Variants of a minibinder against a bacterial phosphoribosyltransferase domain-containing protein

Target sequence: MIYRDRKDAGNQLAGKLTHYRDKADVIVLGLPRGGVTVAYEIAEALHCPLDILIVRKIGFPGNPELAAGAVSETGTVVLNEDIVSGYGVSKEYLDRETARQKEEIARRITLYRQGKGVPPLTGKTVILVDDGVATGATIKAAISTLSREKIAKLVVALPVASQDAEREIAPRVDEWVCLQAPAGFRAVGNYYSDFTQVEDEEVVAMLK

Starting binder sequence: RPHFPNISAEQRIAAYAAVFNYVKANDLEEITLDQVRAVVREFFKDHPEVTEKELEALSEMDLKHAKEFIRSRQ

The two are predicted to dock like this:
Amino acid sequence: MIYRDRKDAGNQLAGKLTHYRDKADVIVLGLPRGGVTVAYEIAEALHCPLDILIVRKIGFPGNPELAAGAVSETGTVVLNEDIVSGYGVSKEYLDRETARQKEEIARRITLYRQGKGVPPLTGKTVILVDDGVATGATIKAAISTLSREKIAKLVVALPVASQDAEREIAPRVDEWVCLQAPAGFRAVGNYYSDFTQVEDEEVVAMLK
Amino acid sequence: RPHFPNISAEQRIAAYAAVFNYVKANDLEEITLDQVRAVVREFFKDHPEVTEKELEALSEMDLKHAKEFIRSRQ
Repeated sequence: MIYRDRKDAGNQLAGKLTHYRDKADVIVLGLPRGGVTVAYEIAEALHCPLDILIVRKIGFPGNPELAAGAVSETGTVVLNEDIVSGYGVSKEYLDRETARQKEEIARRITLYRQGKGVPPLTGKTVILVDDGVATGATIKAAISTLSREKIAKLVVALPVASQDAEREIAPRVDEWVCLQAPAGFRAVGNYYSDFTQVEDEEVVAMLK
Repeated sequence: RPHFPNISAEQRIAAYAAVFNYVKANDLEEITLDQVRAVVREFFKDHPEVTEKELEALSEMDLKHAKEFIRSRQ
């Protein structure tokens, strides 16, 4: 299945979440930037508040395209222990890179939320949304962040995910809503006809 | 967990980068253990202290994560 764009994916995904429509204790959290477009369509369809959760990868030394871990805006750090232990990634490097990513998170909080932090989540059902998941580095850090909040229920909602990500992540959440987990998964963008980059200004506009 | 008495952490990180550069340079959709072995052995060609057991263990570890990267990149 190929979605026209993130709006189309969000509309289809919302159709699987109608049991949350008009619930006062539900909030939709999008992972910036592309996840926010999908989350926006869900929040509109369910008549629920929309917000974000900011998570940044902690890059592998010398190869920032690889994730040694991730850090969220609340300071929660999740490490890929197989990579860290297997390659001997030093604590000094991890601390330094985590601090650098925390500085960027602070900048994004200012940009997207005018400096305000994560909304109160205690007792809420959280629907965590991205535009797709290949390895799951950032969504795993988001899940770990939310596990430290006293939320009532964690729902992960995705238009597409790798089968490996589904097997690893679905057992860690209260509800896993994924429209497809195709065999031969290659990249999230292959499931979208239009996968143009979502700009900061679009994110800000959707959070109003 | 593999043991590398003759390969430093810095060297393991750099050898892994060489495997990833091979994947990117050739736009690979899959990678074999033999391809990884070739890259790792070339990286350590001037390091006679590194044992065959270490080269094999590192190649298997790099293969695992190179396959994960290929799946995540696309």

All structures and binding outcomes here were predicted computationally, and none was measured in an experiment.

1. Y16E was made in the starting design, which served as the reference, the best design so far and the basis for mutation and comparison. In helix 1, binder Y16 lay against target F60, L66 and Y87. The mutant was predicted to bind far worse and was dropped. It could not be placed reliably on the target, probably because this hydrophobic patch offered nothing to compensate a buried charge.

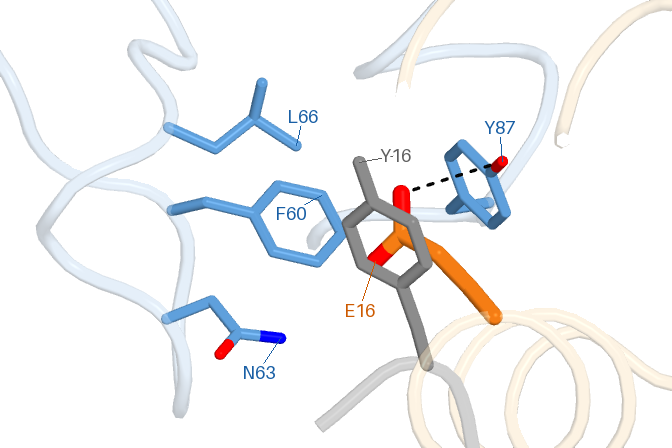
Y16E near target F60, N63, L66 and Y87, with the old side chain gray, the new one orange and target residues blue. Only one of the repeated predictions is pictured each time, with dashes for its possible hydrogen bonds; only those that persist from model to model count as bonds in the text.

2. D62L replaced a helix 3 aspartate that hydrogen-bonded to target Y87. Predicted binding was worse, so the aspartate stayed. Leucine rested against Y87, and binder H65 gained a hydrogen bond to that tyrosine, but neither contact seemed to make up for the carboxylate's bond.

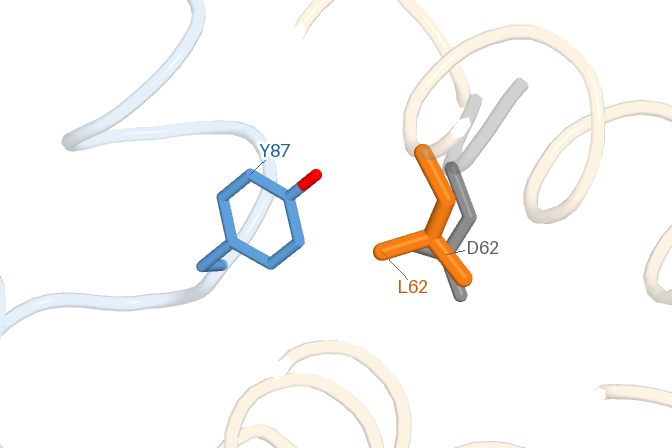
D62L beside target Y87.

3. Y16W and R71L were made together. Binder Y16 contacted target F60, L66 and Y87, while binder R71, in helix 3, only grazed target A134, D164, F185 and R186. The pair was predicted to bind far worse and was discarded. No reliable binding arrangement emerged. Tryptophan may have been too bulky for the patch, although the two effects could not be separated.

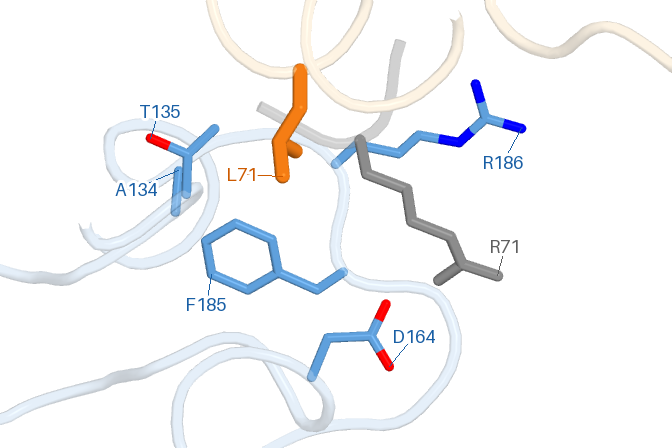
R71L near target A134, T135, D164, F185 and R186.

4. A17N enlarged a helix 1 alanine that scarcely reached target N63. This mutant was predicted to bind better and became the reference. Asparagine lay against target F60 and G62 and hydrogen-bonded to the backbone of P61. Its amide probably suited this loop, where exposed main chain offered a polar partner that a methyl group could not use.

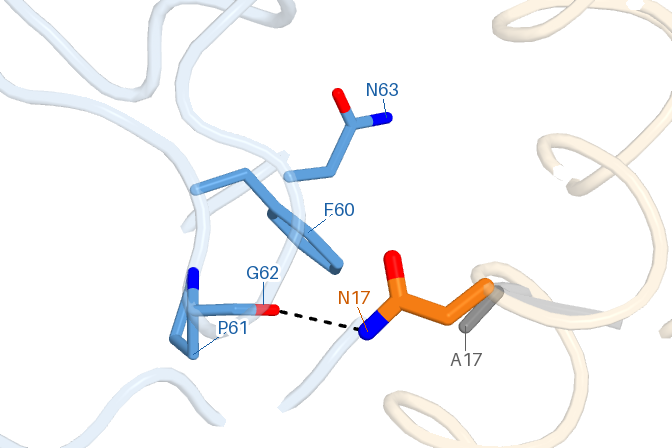
A17N beside target F60, P61, G62 and N63.

5. F20M and R71M changed a helix 1 phenylalanine resting on target N63 and a helix 3 arginine that now formed a salt bridge with target D164. Predicted binding was better, and both mutations entered the reference. Binder M20 kept the N63 contact, M71 settled against target F185, and binder E68 reached target T135. Flexible nonpolar side chains may have fitted these surfaces more closely, but neither mutation could be credited alone.

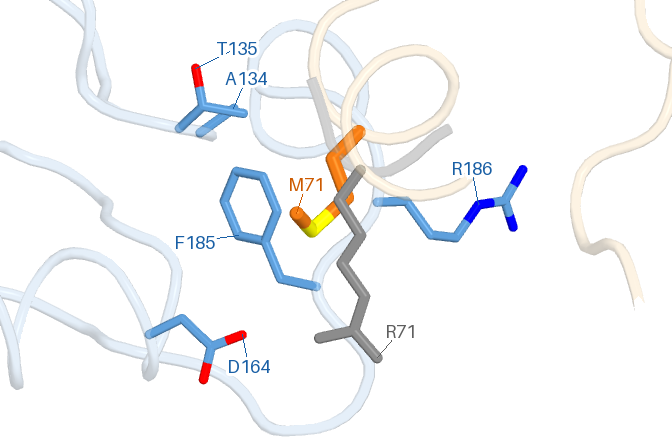
R71M near target A134, T135, D164, F185 and R186.

6. A9V added branching to a helix 1 alanine that sat against target G88. The mutant was predicted to bind worse and was set aside. Valine still touched G88, but binder R12 lost its packing against target Y87, suggesting that extra bulk so near the target backbone disturbed the neighboring fit.

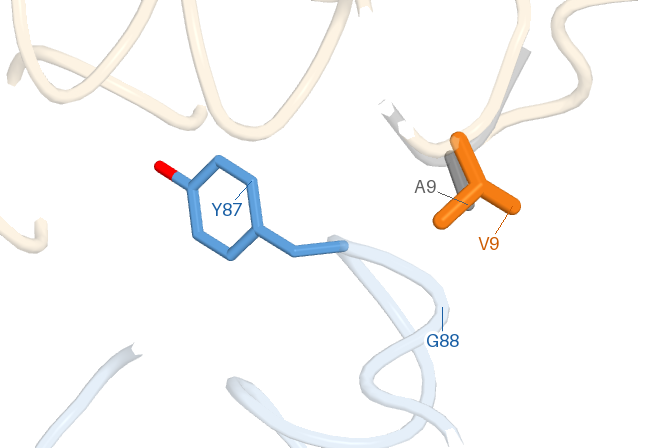
A9V beside target Y87 and G88.

7. E68M removed the charge from a helix 3 glutamate in contact with target T135. Predicted binding was about the same, and the reference stood. Methionine touched target L66 as well as T135, and binder H65 gained a hydrogen bond to target Y87, yet these additions brought no evident benefit.

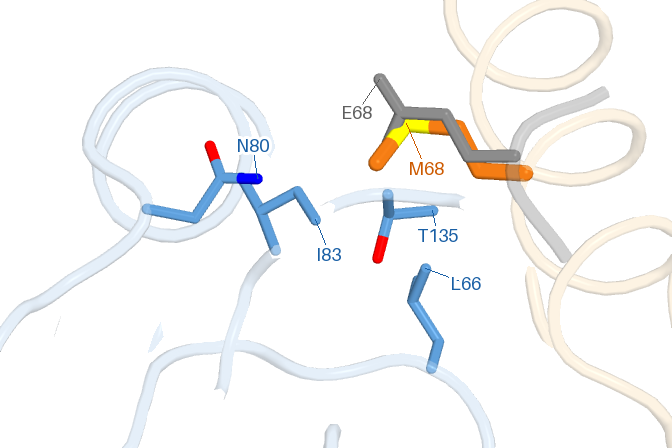
E68M among target L66, N80, I83 and T135.

8. R12E was paired with E29D. In helix 1, binder R12 hydrogen-bonded to the backbone of target G86 and leaned on Y87, while binder E29, in a loop, formed a salt bridge with target R186. The mutant was predicted to bind far worse and was rejected. D29 preserved the salt bridge, whereas E12 hardly reached G86 or Y87, and binder E68 left target T135. The charge reversal was the likelier cause, since glutamate cannot donate a hydrogen bond to a backbone carbonyl, but it was not tested alone.

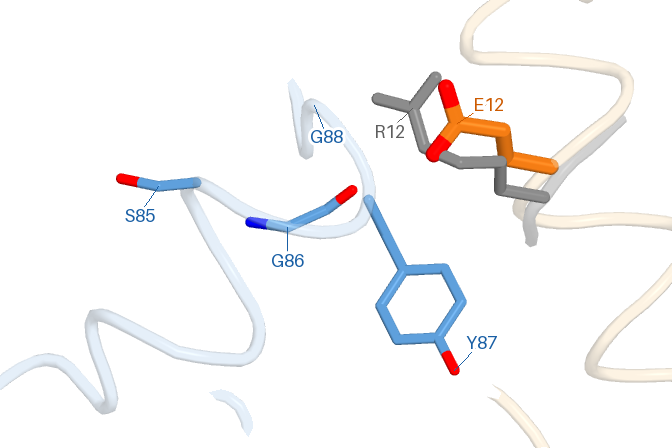
R12E near target S85, G86, Y87 and G88.

9. M61R and M71R replaced two helix 3 methionines, the first lying on target G86 and Y87, the second on target F185. Predicted binding was far worse, so both methionines stayed. R61 still touched G86 and Y87, and R71 regained its salt bridge with target D164. Some contacts formed elsewhere, but binder R12 lost its bond to G86, and binder M20 and E68 lost their packing on target N63 and T135, respectively. Charge at either site may have unsettled the wider interface.

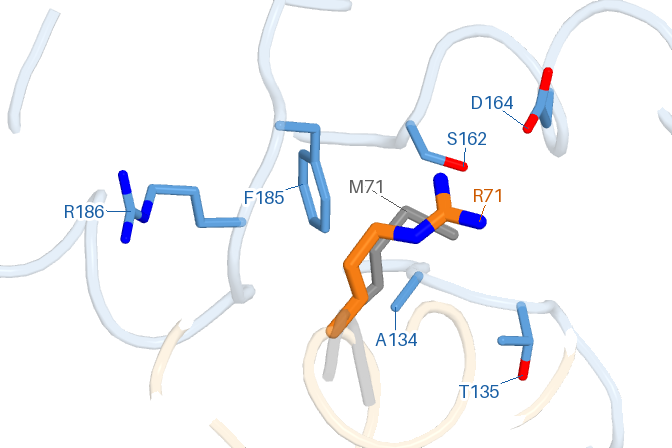
M71R near target A134, T135, D164, F185 and R186.

10. Y16L put an aliphatic side chain in place of the helix 1 tyrosine touching target F60, L66 and Y87. The mutant was predicted to bind far better and became the reference. Leucine kept F60 and Y87, while binder I13 gained contact with target Y87 and V89, and binder N17 with target F60. A smaller hydrophobic residue probably let the helix seat more closely, consistent with the poor predictions for the glutamate and tryptophan mutants.

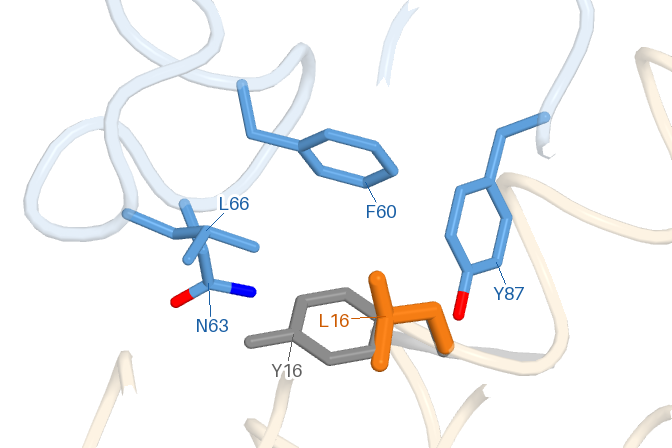
Y16L among target F60, N63, L66 and Y87.

11. E29A shortened the loop glutamate that lay against target R186 and formed a salt bridge with it. The mutant was predicted to bind about as well as the reference and was not adopted. Alanine made almost no contact with R186, so the ion pair apparently contributed little, as is common when water competes for both charges.

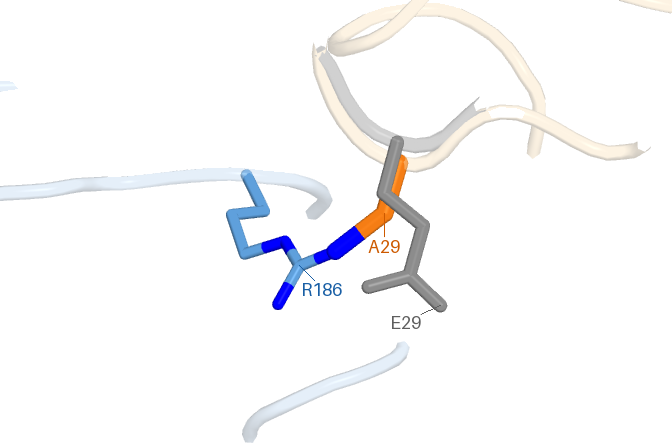
E29A beside target R186.

12. L58F enlarged a helix 3 leucine that only brushed target Y87. Predicted binding hardly changed, and leucine was retained. Phenylalanine did reach Y87, and binder R73 met target E65, but further packing around an already well-enclosed tyrosine seemed to add little.

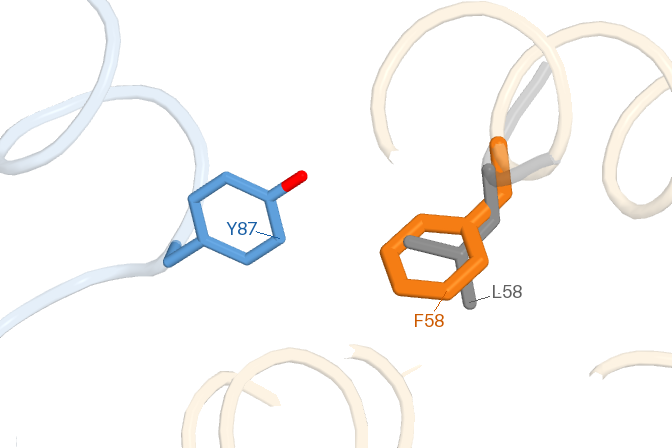
L58F beside target Y87.

13. M20V was combined with D62R. Binder M20 now lay across target F60, N63 and L66, and binder D62 hydrogen-bonded to target Y87 through both backbone and side chain. Predicted to bind far worse, the mutant was discarded. V20 kept only N63, and R62 touched Y87 without either bond. Binder H65 gained hydrogen bonds to target D82 and Y87, but binder I13, N21 and F69 each lost contact with part of the target. Valine's shorter reach and the missing aspartate may both have mattered, the latter echoing D62L.

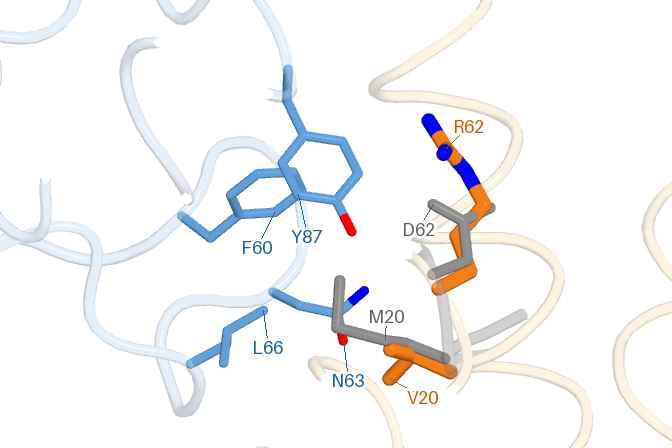
M20V and D62R with target F60, N63, L66 and Y87.

14. N21H altered a helix 1 asparagine hydrogen-bonded to target N63. Binding was predicted to be similar, leaving the reference in place. Histidine found no stable partner, and binder N17 and K24 also lost their bonds to N63, while binder M71 gained a main-chain hydrogen bond with the backbone of target R186. Either the N63 bonds were worth little or the new bond offset them.

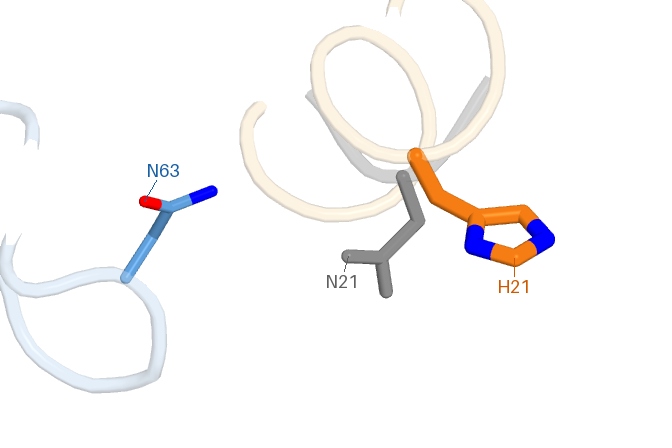
N21H beside target N63.

15. M71I introduced branching at the helix 3 methionine resting on target F185. The mutant was predicted to bind about equally well, and methionine stayed. Isoleucine touched target A134 and T135 as well as F185, suggesting that this site accepted more than one nonpolar shape.

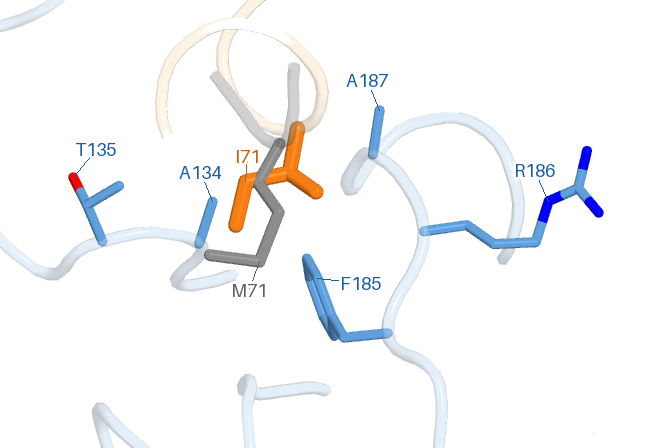
M71I near target A134, T135, F185, R186 and A187.

16. L16Q and N17D changed neighbors in helix 1. Binder L16 contacted target F60 and Y87, while binder N17 lay on target F60 and G62 and hydrogen-bonded to N63 and the P61 backbone. The pair was predicted to bind worse and was dropped. Q16 kept its packing and added a hydrogen bond to Y87, but D17 lost the P61 bond. Binder H65 gained target L66, and binder F69 lost target N63. Polarity in the hydrophobic patch, aspartate's lack of a hydrogen-bond donor, or both could explain the decline.

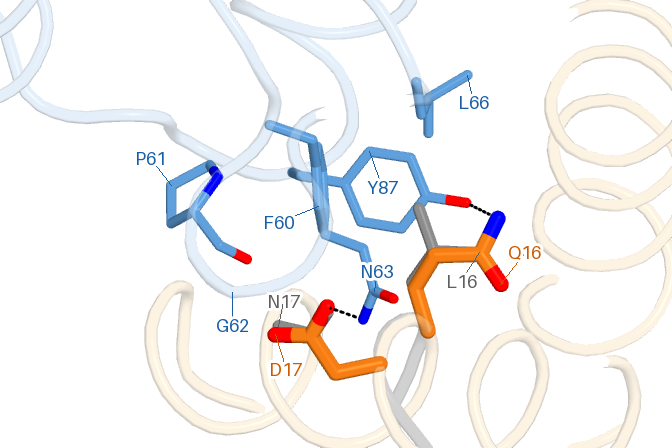
L16Q and N17D with target F60, P61, G62, N63, L66 and Y87.

17. E68Q neutralized the helix 3 glutamate lying against target T135. Predicted binding was essentially unchanged, and the reference was kept. Glutamine held the same contact, and binder H65 gained a hydrogen bond to target Y87. As with E68M, the charge here appeared unimportant.

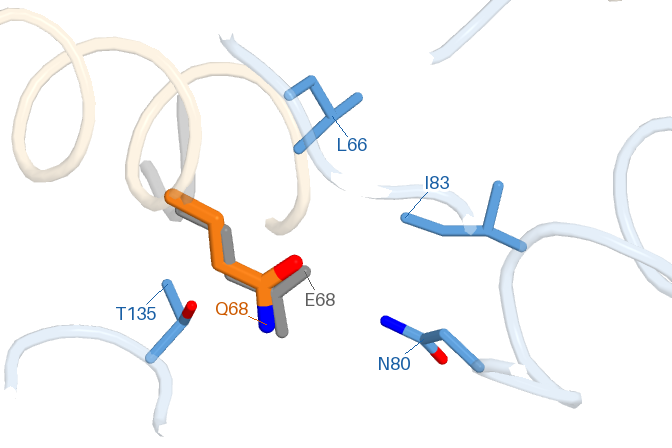
E68Q among target L66, N80, I83 and T135.

18. L16V and R73K shortened the helix 1 leucine on target F60 and Y87 and a loop arginine that just grazed target E65. The mutant was predicted to bind much like the reference and did not replace it. V16 kept both aromatic partners and K73 only brushed target A187, while binder I13 lost target V89 and binder N17 its packing on F60. Another compact hydrophobic residue thus seemed acceptable at position 16.

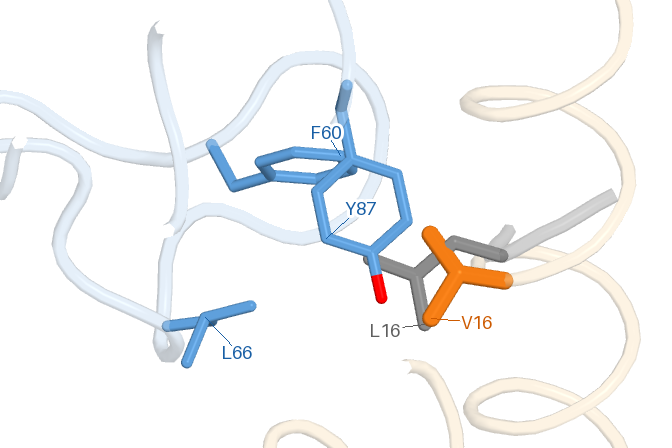
L16V among target F60, L66 and Y87.

The best design was mutant 10, which carried Y16L, A17N, F20M and R71M and was predicted to bind far better than the start, with a confidently modelled interface.

Final binder sequence: RPHFPNISAEQRIAALNAVMNYVKANDLEEITLDQVRAVVREFFKDHPEVTEKELEALSEMDLKHAKEFIMSRQ

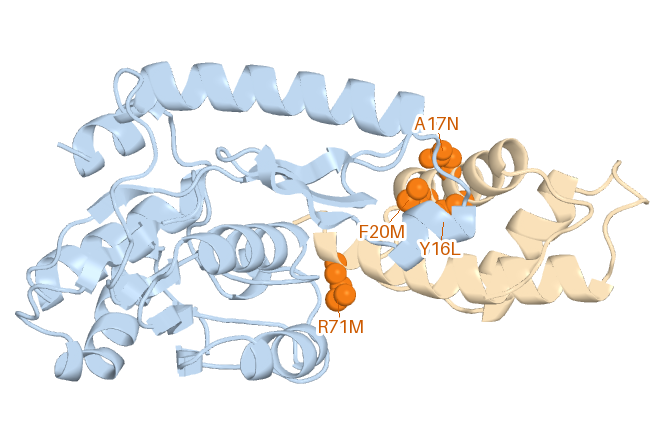
The final complex, with the target pale blue, the binder pale orange and side chains that differ from the start as orange spheres.

The predictions favored a binder whose helices 1 and 3 gripped target Y87 and the target loop from F60 to L66. The clearest preference was for a compact hydrophobic residue at binder position 16, leucine or apparently valine, against target F60 and Y87. Around it, they favored asparagine at 17 to bond with the target P61 backbone, aspartate at 62 to bond with Y87, and a small alanine at 9 against target G88. Paired mutations suggested, less firmly, arginine at binder position 12 for the target G86 backbone, methionine at 20 and 61, and methionine or isoleucine at 71 against target F185.

Binder positions 21, 29, 58, 68 and 73 tolerated the substitutions tried, and extra contacts alone did not ensure better predicted binding. The predictions disfavored glutamate at 16, added bulk at 9 and loss of the aspartate at 62. On the evidence of paired mutations only, they also argued against tryptophan or glutamine at 16, acidic residues at 12 or 17, valine at 20, and arginine at 61 or 71.